Interviewer: What surface does this 91-residue minibinder cover on its target, a bacterial monooxygenase?

The target sequence is MHIQIINFHLKGVSEQDYGRLCDDLAPAFASVPGLLAKVWLANSAANAYGGVYTWRDRQDMENFTRTELFRGVATHPNLADITSTDFAVMEGPTRVTHGLLAVAA

The starting binder is GLEQVKQLLELVRKIHKAFSGMSDGEKKKSARILVKGFKSLDTKNQGVKKSLIAIAKRLIKHPNFQPDFYFHFLEILLKKIIKEEEEALNQ

Predicted complex (target, then binder):
Amino acid sequence: MHIQIINFHLKGVSEQDYGRLCDDLAPAFASVPGLLAKVWLANSAANAYGGVYTWRDRQDMENFTRTELFRGVATHPNLADITSTDFAVMEGPTRVTHGLLAVAA
Amino acid sequence: GLEQVKQLLELVRKIHKAFSGMSDGEKKKSARILVKGFKSLDTKNQGVKKSLIAIAKRLIKHPNFQPDFYFHFLEILLKKIIKEEEEALNQ
Repeated sequence: MHIQIINFHLKGVSEQDYGRLCDDLAPAFASVPGLLAKVWLANSAANAYGGVYTWRDRQDMENFTRTELFRGVATHPNLADITSTDFAVMEGPTRVTHGLLAVAA
Repeated sequence: GLEQVKQLLELVRKIHKAFSGMSDGEKKKSARILVKGFKSLDTKNQGVKKSLIAIAKRLIKHPNFQPDFYFHFLEILLKKIIKEEEEALNQ
């Protein structure tokens, strides 16, 4: 199991338009191979948005980076300062704090 | 199949290029054409198909509301289907 955190700022598009697009894109993301869960993030005060992706494994995350969907997000003129950080899951302590309840638990 | 998806991508590009010069009625009519096209799309990727339809319906409801933002994602999603179908043909 592998976690990816993607963050960015909105540029030249309103938070409301971004939210509508997120609603519309959610089904496409639900069909991504190996994506077990995605938490869609918003912090309007900081103009900070993104997602927490839970992957079955690191390979599925890497496969996603080669898709048109990822490229479209990563190169979109209205999504600025995109960062991606990824982590293996520390399963023992994560299980104690119920961090796996949203995925393959 | 693949020819259908490529034709839809070209239609999206044609409509996008002309979109700012259309009346509100023409914009909504063009977006309804896209909805019909996406609903008829034969693809295994039902999640992407649902998103294509949802975005096109958004253009019907709000045709003057950041349309370039929505058209960009329509192209991305159609290219995703094209890539998937091309890979399937090579297997």

Designer: It covers a mostly helical patch. The target's Leu21, Leu25, Ala28 and Leu69 offer a nonpolar surface, with the charged Asp17, Arg20, Asp24 and Glu68 alongside. The binder meets it mainly through its third and fourth helices and the loop between them. All structures and binding outcomes here are computed, and none is measured.

Interviewer: Each step alters the running best binder. What comes of Glu10→Lys/Tyr70→Phe?

Designer: Predicted binding is improved, and both substitutions are carried forward. Position 10, in the first helix, has no steady target contact either way. In the fourth helix, Tyr70 hydrogen-bonds to the target's Asp17 and touches Leu21. Phe70 lacks the hydroxyl and lies against Asp17, Arg20 and Leu21. It is the more obvious candidate, but neither substitution is tested alone.

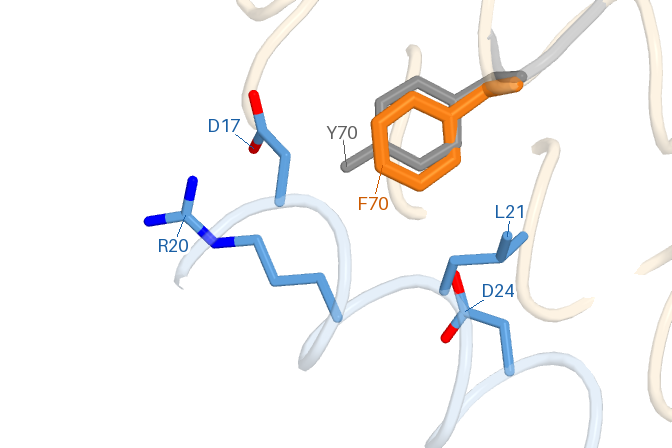
Tyr70→Phe is shown with the old side chain gray, the new one orange, and target Asp17, Arg20, Leu21 and Asp24 blue. Here and below, any dashes link polar atoms that lie close in one sampled model; only those that persist from model to model count as bonds in the text.

Interviewer: What about Val48→Ile/Arg58→Glu, both in the third helix?

Designer: That is a large predicted loss. Ile48 touches the target's Ala28, as valine does. Reversing the charge at 58 trades a salt bridge with the target's Asp24 for one with Arg20, and puts a negative charge near Asp24. Repulsion may contribute, though so may the bulkier isoleucine.

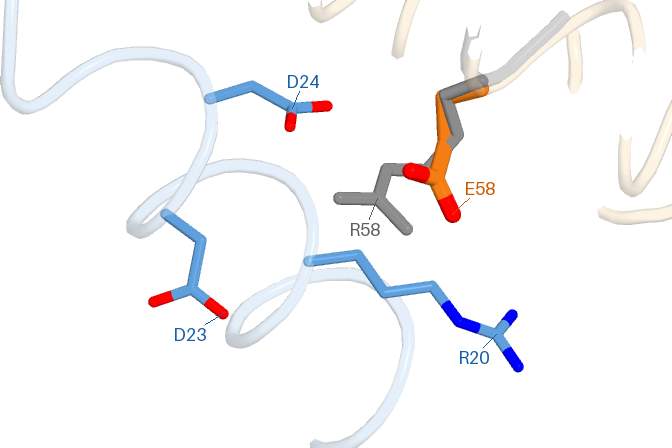
Arg58→Glu is shown beside target Arg20, Asp23 and Asp24.

Interviewer: And Val48→Ala alone?

Designer: It is predicted to bind far more weakly. Valine rests against the target's Ala28, whereas the alanine variant cannot be placed reliably on the target. Trimming the side chain probably removes nonpolar contact that helps seat this helix.

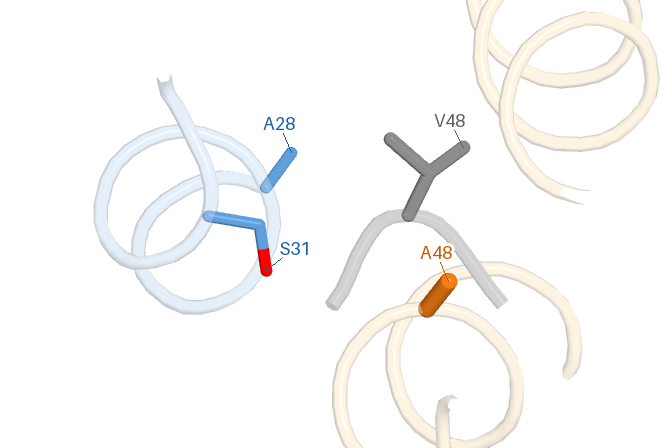
Val48→Ala is shown near target Ala28 and Ser31.

Interviewer: How does Phe70→Pro fare?

Designer: Predicted binding is essentially unchanged, so Phe70 stays. Proline only grazes the target's Leu21 and gives up the aromatic ring's contacts with Asp17 and Arg20. Meanwhile, the binder's Ile55 reaches Leu21 and its Gln66 backbone bonds to Asp17. These shifts may compensate, and the aromatic ring appears dispensable.

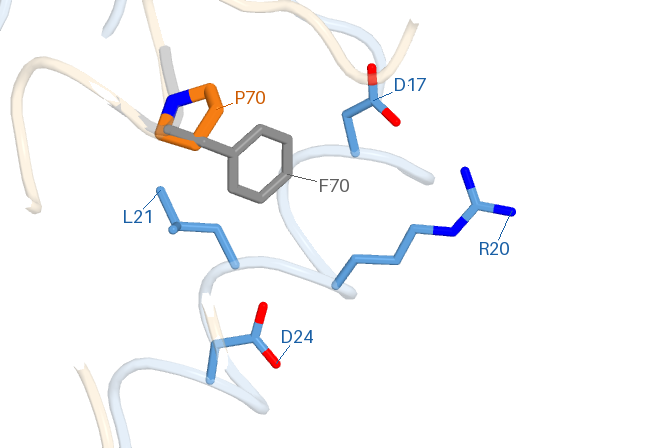
Phe70→Pro is shown with target Asp17, Arg20, Leu21 and Asp24.

Interviewer: Farther along the fourth helix, what does Lys80→Gln do?

Designer: It comes out far ahead in the prediction and joins the running best. Lysine only brushes the target's Thr67, Glu68 and Leu69, while glutamine hydrogen-bonds to the backbone of Glu68 and Leu69. Its shorter, neutral side chain seems well matched to that exposed backbone. Nearby, the binder's Lys83 gains a bond to the backbone of target Arg66.

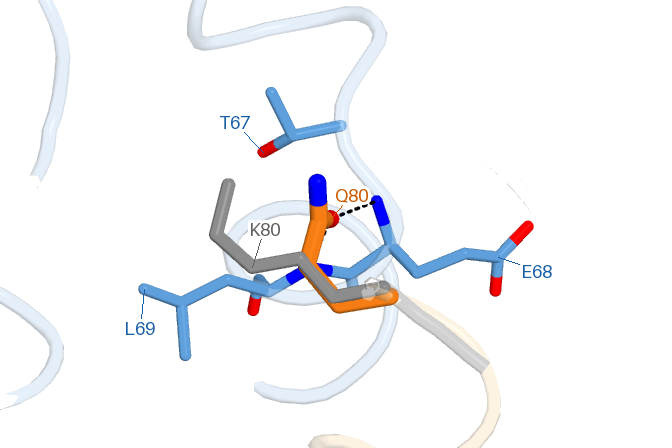
Lys80→Gln is shown beside target Thr67, Glu68 and Leu69.

Interviewer: And next door, Lys79→Asn?

Designer: The prediction is about level, and Lys79 is retained. Either residue lies against the target's Glu68, suggesting that this contact does not need a positive charge.

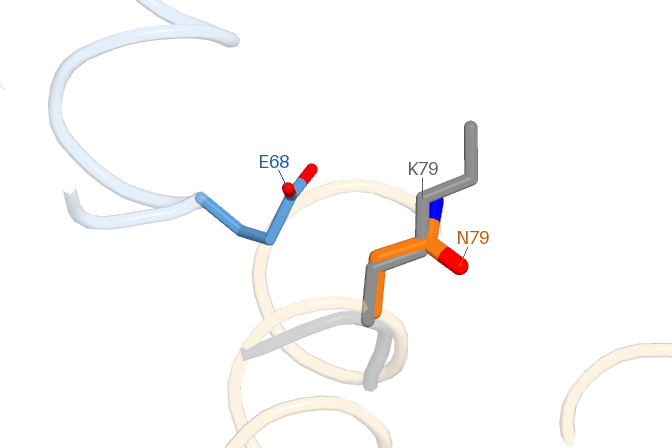
Lys79→Asn is shown with target Glu68.

Interviewer: What happens with Val48→Trp/Ala54→Arg in the third helix?

Designer: Predicted binding is reduced. Trp48 keeps contact with the target's Ala28 and reaches Leu69. Arg54 still touches the target's Asp24, adding Pro27 and a bond to the Asp23 backbone. However, the binder's Gln80 loses its bond to Leu69. The larger side chains may disturb the fit elsewhere, though their effects cannot be separated.

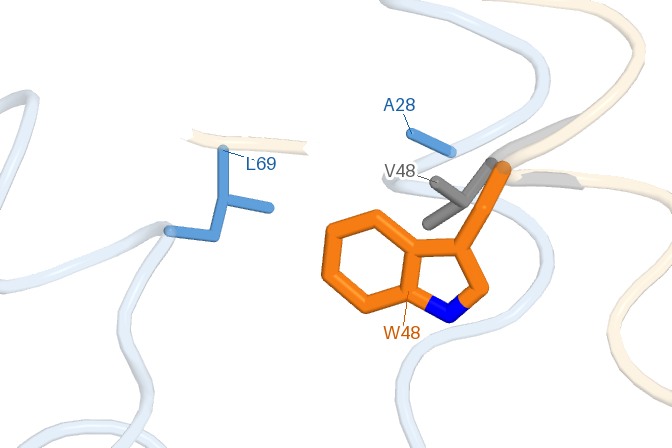
Val48→Trp is shown with target Ala28 and Leu69.

Interviewer: What of Ser51→Asn, in the same helix?

Designer: This is expected to be a much weaker binder. Serine hydrogen-bonds to the target's backbone at Asp24 and Ala28, and with asparagine no dependable bound arrangement emerges. A small hydroxyl probably fits between the closely spaced helices where a longer amide cannot.

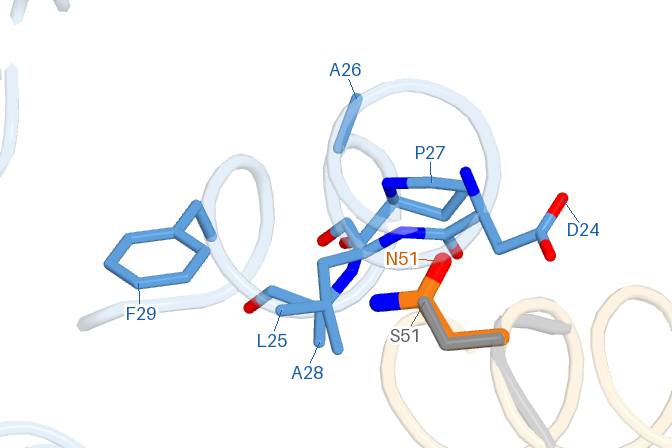
Ser51→Asn is laid onto the earlier design's pose, beside target residues Asp24 through Phe29.

Interviewer: How does Arg58→Tyr compare?

Designer: It comes out behind in the prediction. Tyrosine still leans on the target's Arg20 but loses the salt bridge and contact with Asp24. That pairing appears to be worth the cost of holding arginine near the positive Arg20.

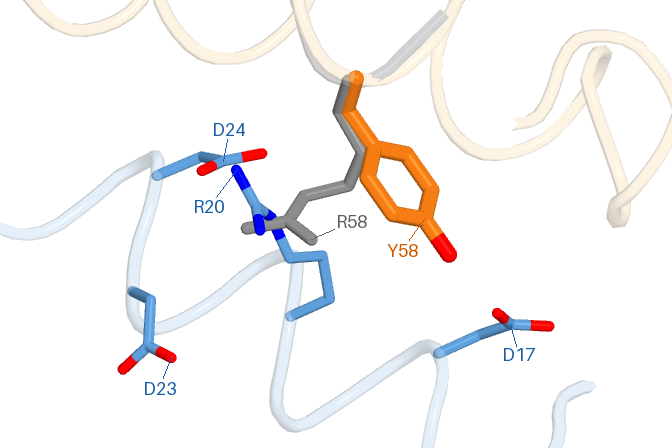
Arg58→Tyr is shown among target Asp17, Arg20, Asp23 and Asp24.

Interviewer: And Gly47→Val/Ile55→Tyr, also in the third helix?

Designer: Predicted binding falls sharply. In the running best, the Gly47 backbone bonds to the target's Ala28 and Ser31, and the binder's Ile55 touches target Asp24. The variant has no trustworthy placement. Crowding is plausible, but it could arise at either position.

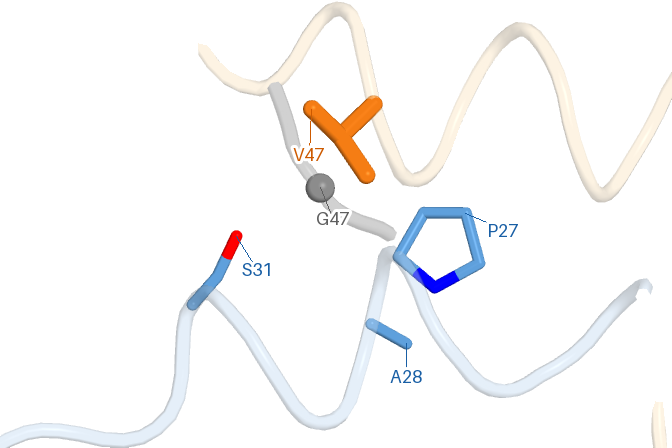
Gly47→Val is shown near target Pro27, Ala28 and Ser31.

Interviewer: What does Phe73→Trp do in the fourth helix?

Designer: It leaves predicted binding about the same, so Phe73 stays. Both rings contact the target's Leu21, Leu25, Val73 and His76. Tryptophan adds Gly72 and a hydrogen bond to His76, but the binder's Ile76 and Lys83 lose contact with target Leu69 and Glu68, respectively. The changes may cancel.

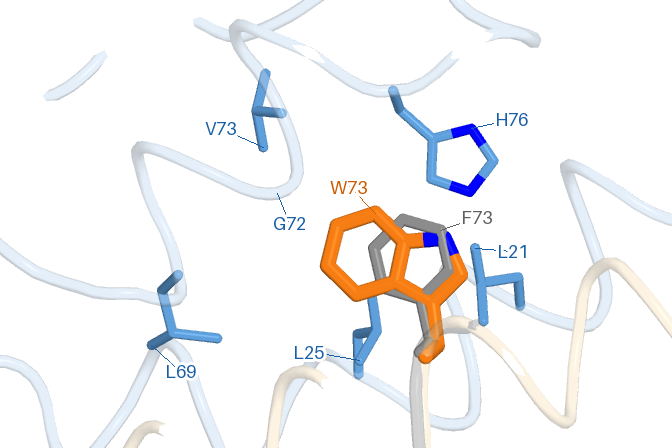
Phe73→Trp is shown with target Leu21, Leu25, Leu69, Gly72, Val73 and His76.

Interviewer: What about Gly47→Tyr/Arg58→Glu?

Designer: The pair is predicted to bind more weakly. Tyr47 lies against the target's Pro27, Ala30 and Ser31, so a large residue can be accommodated, but glycine's backbone bonds disappear. Glu58 again pairs with the target's Arg20 while sitting near the like-charged Asp24. Either change could be responsible.

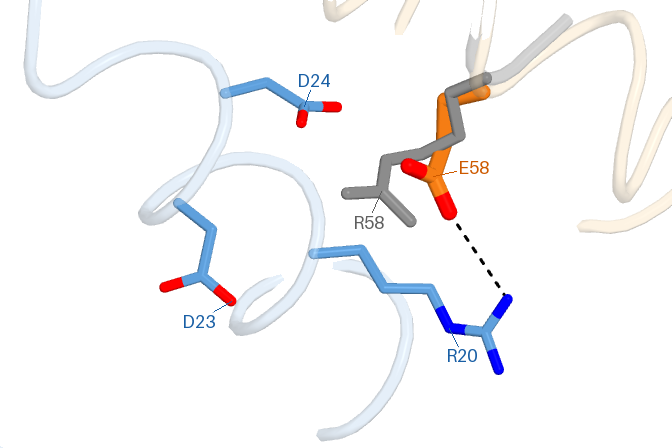
Arg58→Glu is shown with target Arg20, Asp23 and Asp24.

Interviewer: What comes of Ser51→Met/Leu77→Ile?

Designer: It comes out far behind in the prediction, with no reliable bound structure. In the running best, Ser51 bonds to the target's backbone at Asp24 and Ala28, while Leu77, in the binder's fourth helix, rests on target Leu25. Methionine is longer than serine and has no hydroxyl to make those bonds. That reading fits the result with asparagine at 51, but the differently branched isoleucine at 77 may also contribute.

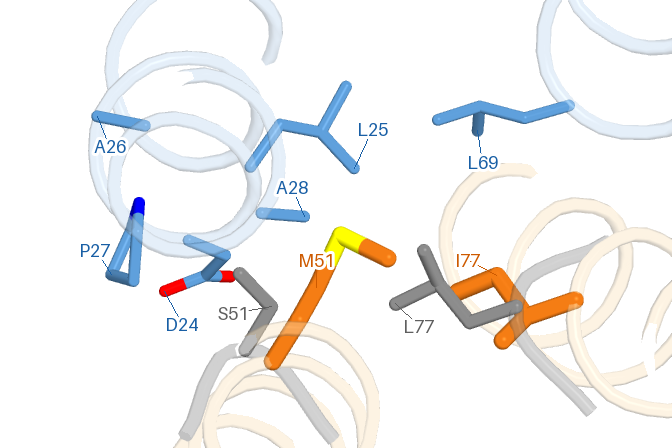
Ser51→Met/Leu77→Ile is shown with target Asp24 through Ala28 and Leu69.

Interviewer: How does Ile55→Asn/Phe65→Tyr turn out?

Designer: It is a predicted loss. Position 55 still touches the target's Asp24, and position 65, in the loop, still only skims Asp17 and Arg20. The binder's Arg58 and Phe69 lose packing against target Asp24 and Tyr18, respectively, but the contacts offer no clear explanation.

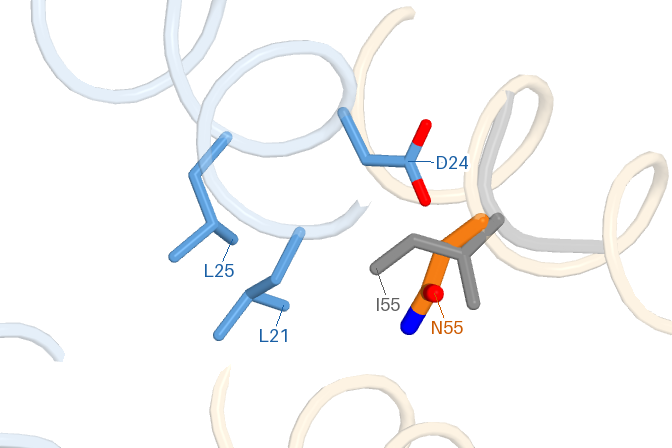
Ile55→Asn is shown beside target Leu21, Asp24 and Leu25.

Interviewer: In that same loop, what does Gln66→Val do?

Designer: Predicted binding is about unchanged, and Gln66 stays. Glutamine touches the target's Val13 and bonds to Asp17 through its own backbone. Valine instead rests against Asp17, which the binder's Phe70 stops touching. The two arrangements seem to be of similar value.

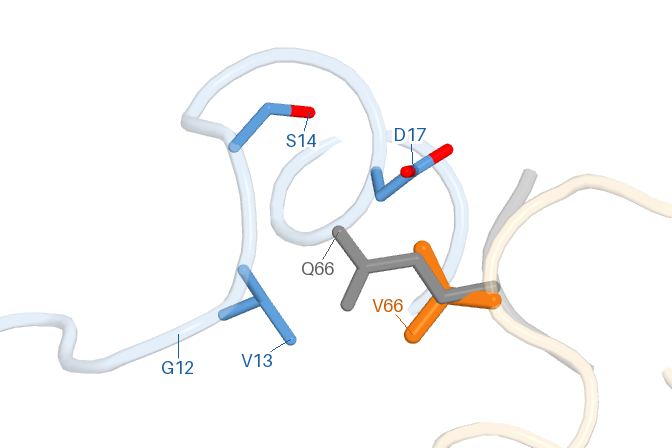
Gln66→Val is shown with target Gly12, Val13, Ser14 and Asp17.

Interviewer: And Phe65→Ser/Lys83→Gln?

Designer: That variant is predicted to bind more tightly and becomes the running best. Where Phe65 hardly meets the target's Asp17 and Arg20, Ser65 hydrogen-bonds to Asp17. Nearby, the binder's His62 gains a bond to target Arg20, and its Gln66 gains one to the backbone of target Ser14, so the smaller residue may let the loop settle closer. In the fourth helix, Gln83 keeps lysine's bond to the backbone of target Arg66, adds one to the Glu68 backbone, and removes a positive charge near target Arg71. Both changes look helpful, but neither is tested alone.

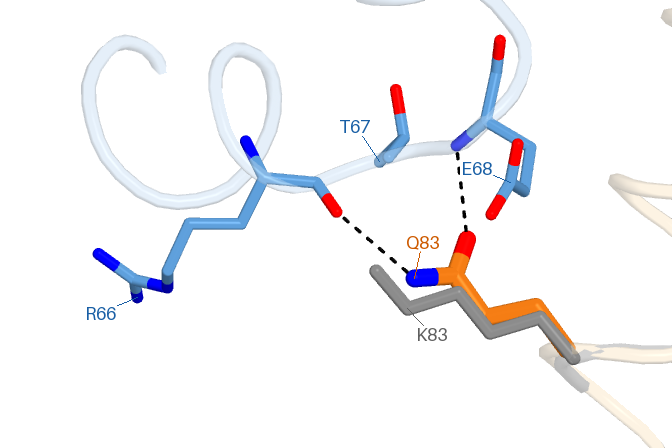
Lys83→Gln is shown beside target Arg66, Thr67 and Glu68.

Interviewer: Which design ranks best overall?

Designer: The one carrying Glu10→Lys/Phe65→Ser/Tyr70→Phe/Lys80→Gln/Lys83→Gln. It is predicted to bind far more tightly than the starting binder, and its interface is modelled with confidence.

Its sequence is GLEQVKQLLKLVRKIHKAFSGMSDGEKKKSARILVKGFKSLDTKNQGVKKSLIAIAKRLIKHPNSQPDFFFHFLEILLKQIIQEEEEALNQ

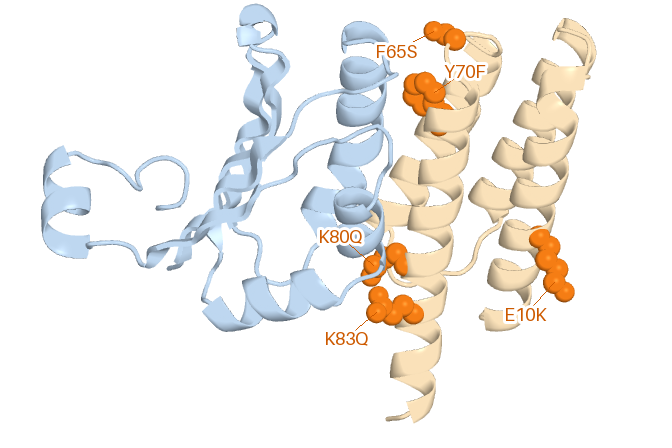
The whole final complex is shown with the target pale blue, the binder pale orange, and the side chains that differ from the start as orange spheres.

Interviewer: So what does this target want from a binder?

Designer: On the binder's third helix, the predictions favor a close fit against the target stretch from Asp24 to Ala28. That means a small hydroxyl at 51, a medium nonpolar side chain such as valine at 48, and arginine at 58 to pair with target Asp24. They disfavor enlarging Ser51, trimming Val48 or giving up that salt bridge. Gly47, Ala54 and Ile55 also look worth keeping, though the evidence there comes only from paired substitutions.

On the fourth helix, Phe69, Phe70, Phe73, Ile76 and Leu77 cover the nonpolar patch around the target's Leu21, Leu25 and Leu69, with some latitude at binder positions 70, 73 and 79. The clearest predicted gain comes from glutamine at 80, bonding to the target's backbone at Glu68 and Leu69. The predictions also favor glutamine at 83 together with serine at 65. Overall, they favor a snug nonpolar center edged by neutral hydrogen-bonding side chains, and give no reason to add bulk merely to touch more of the target.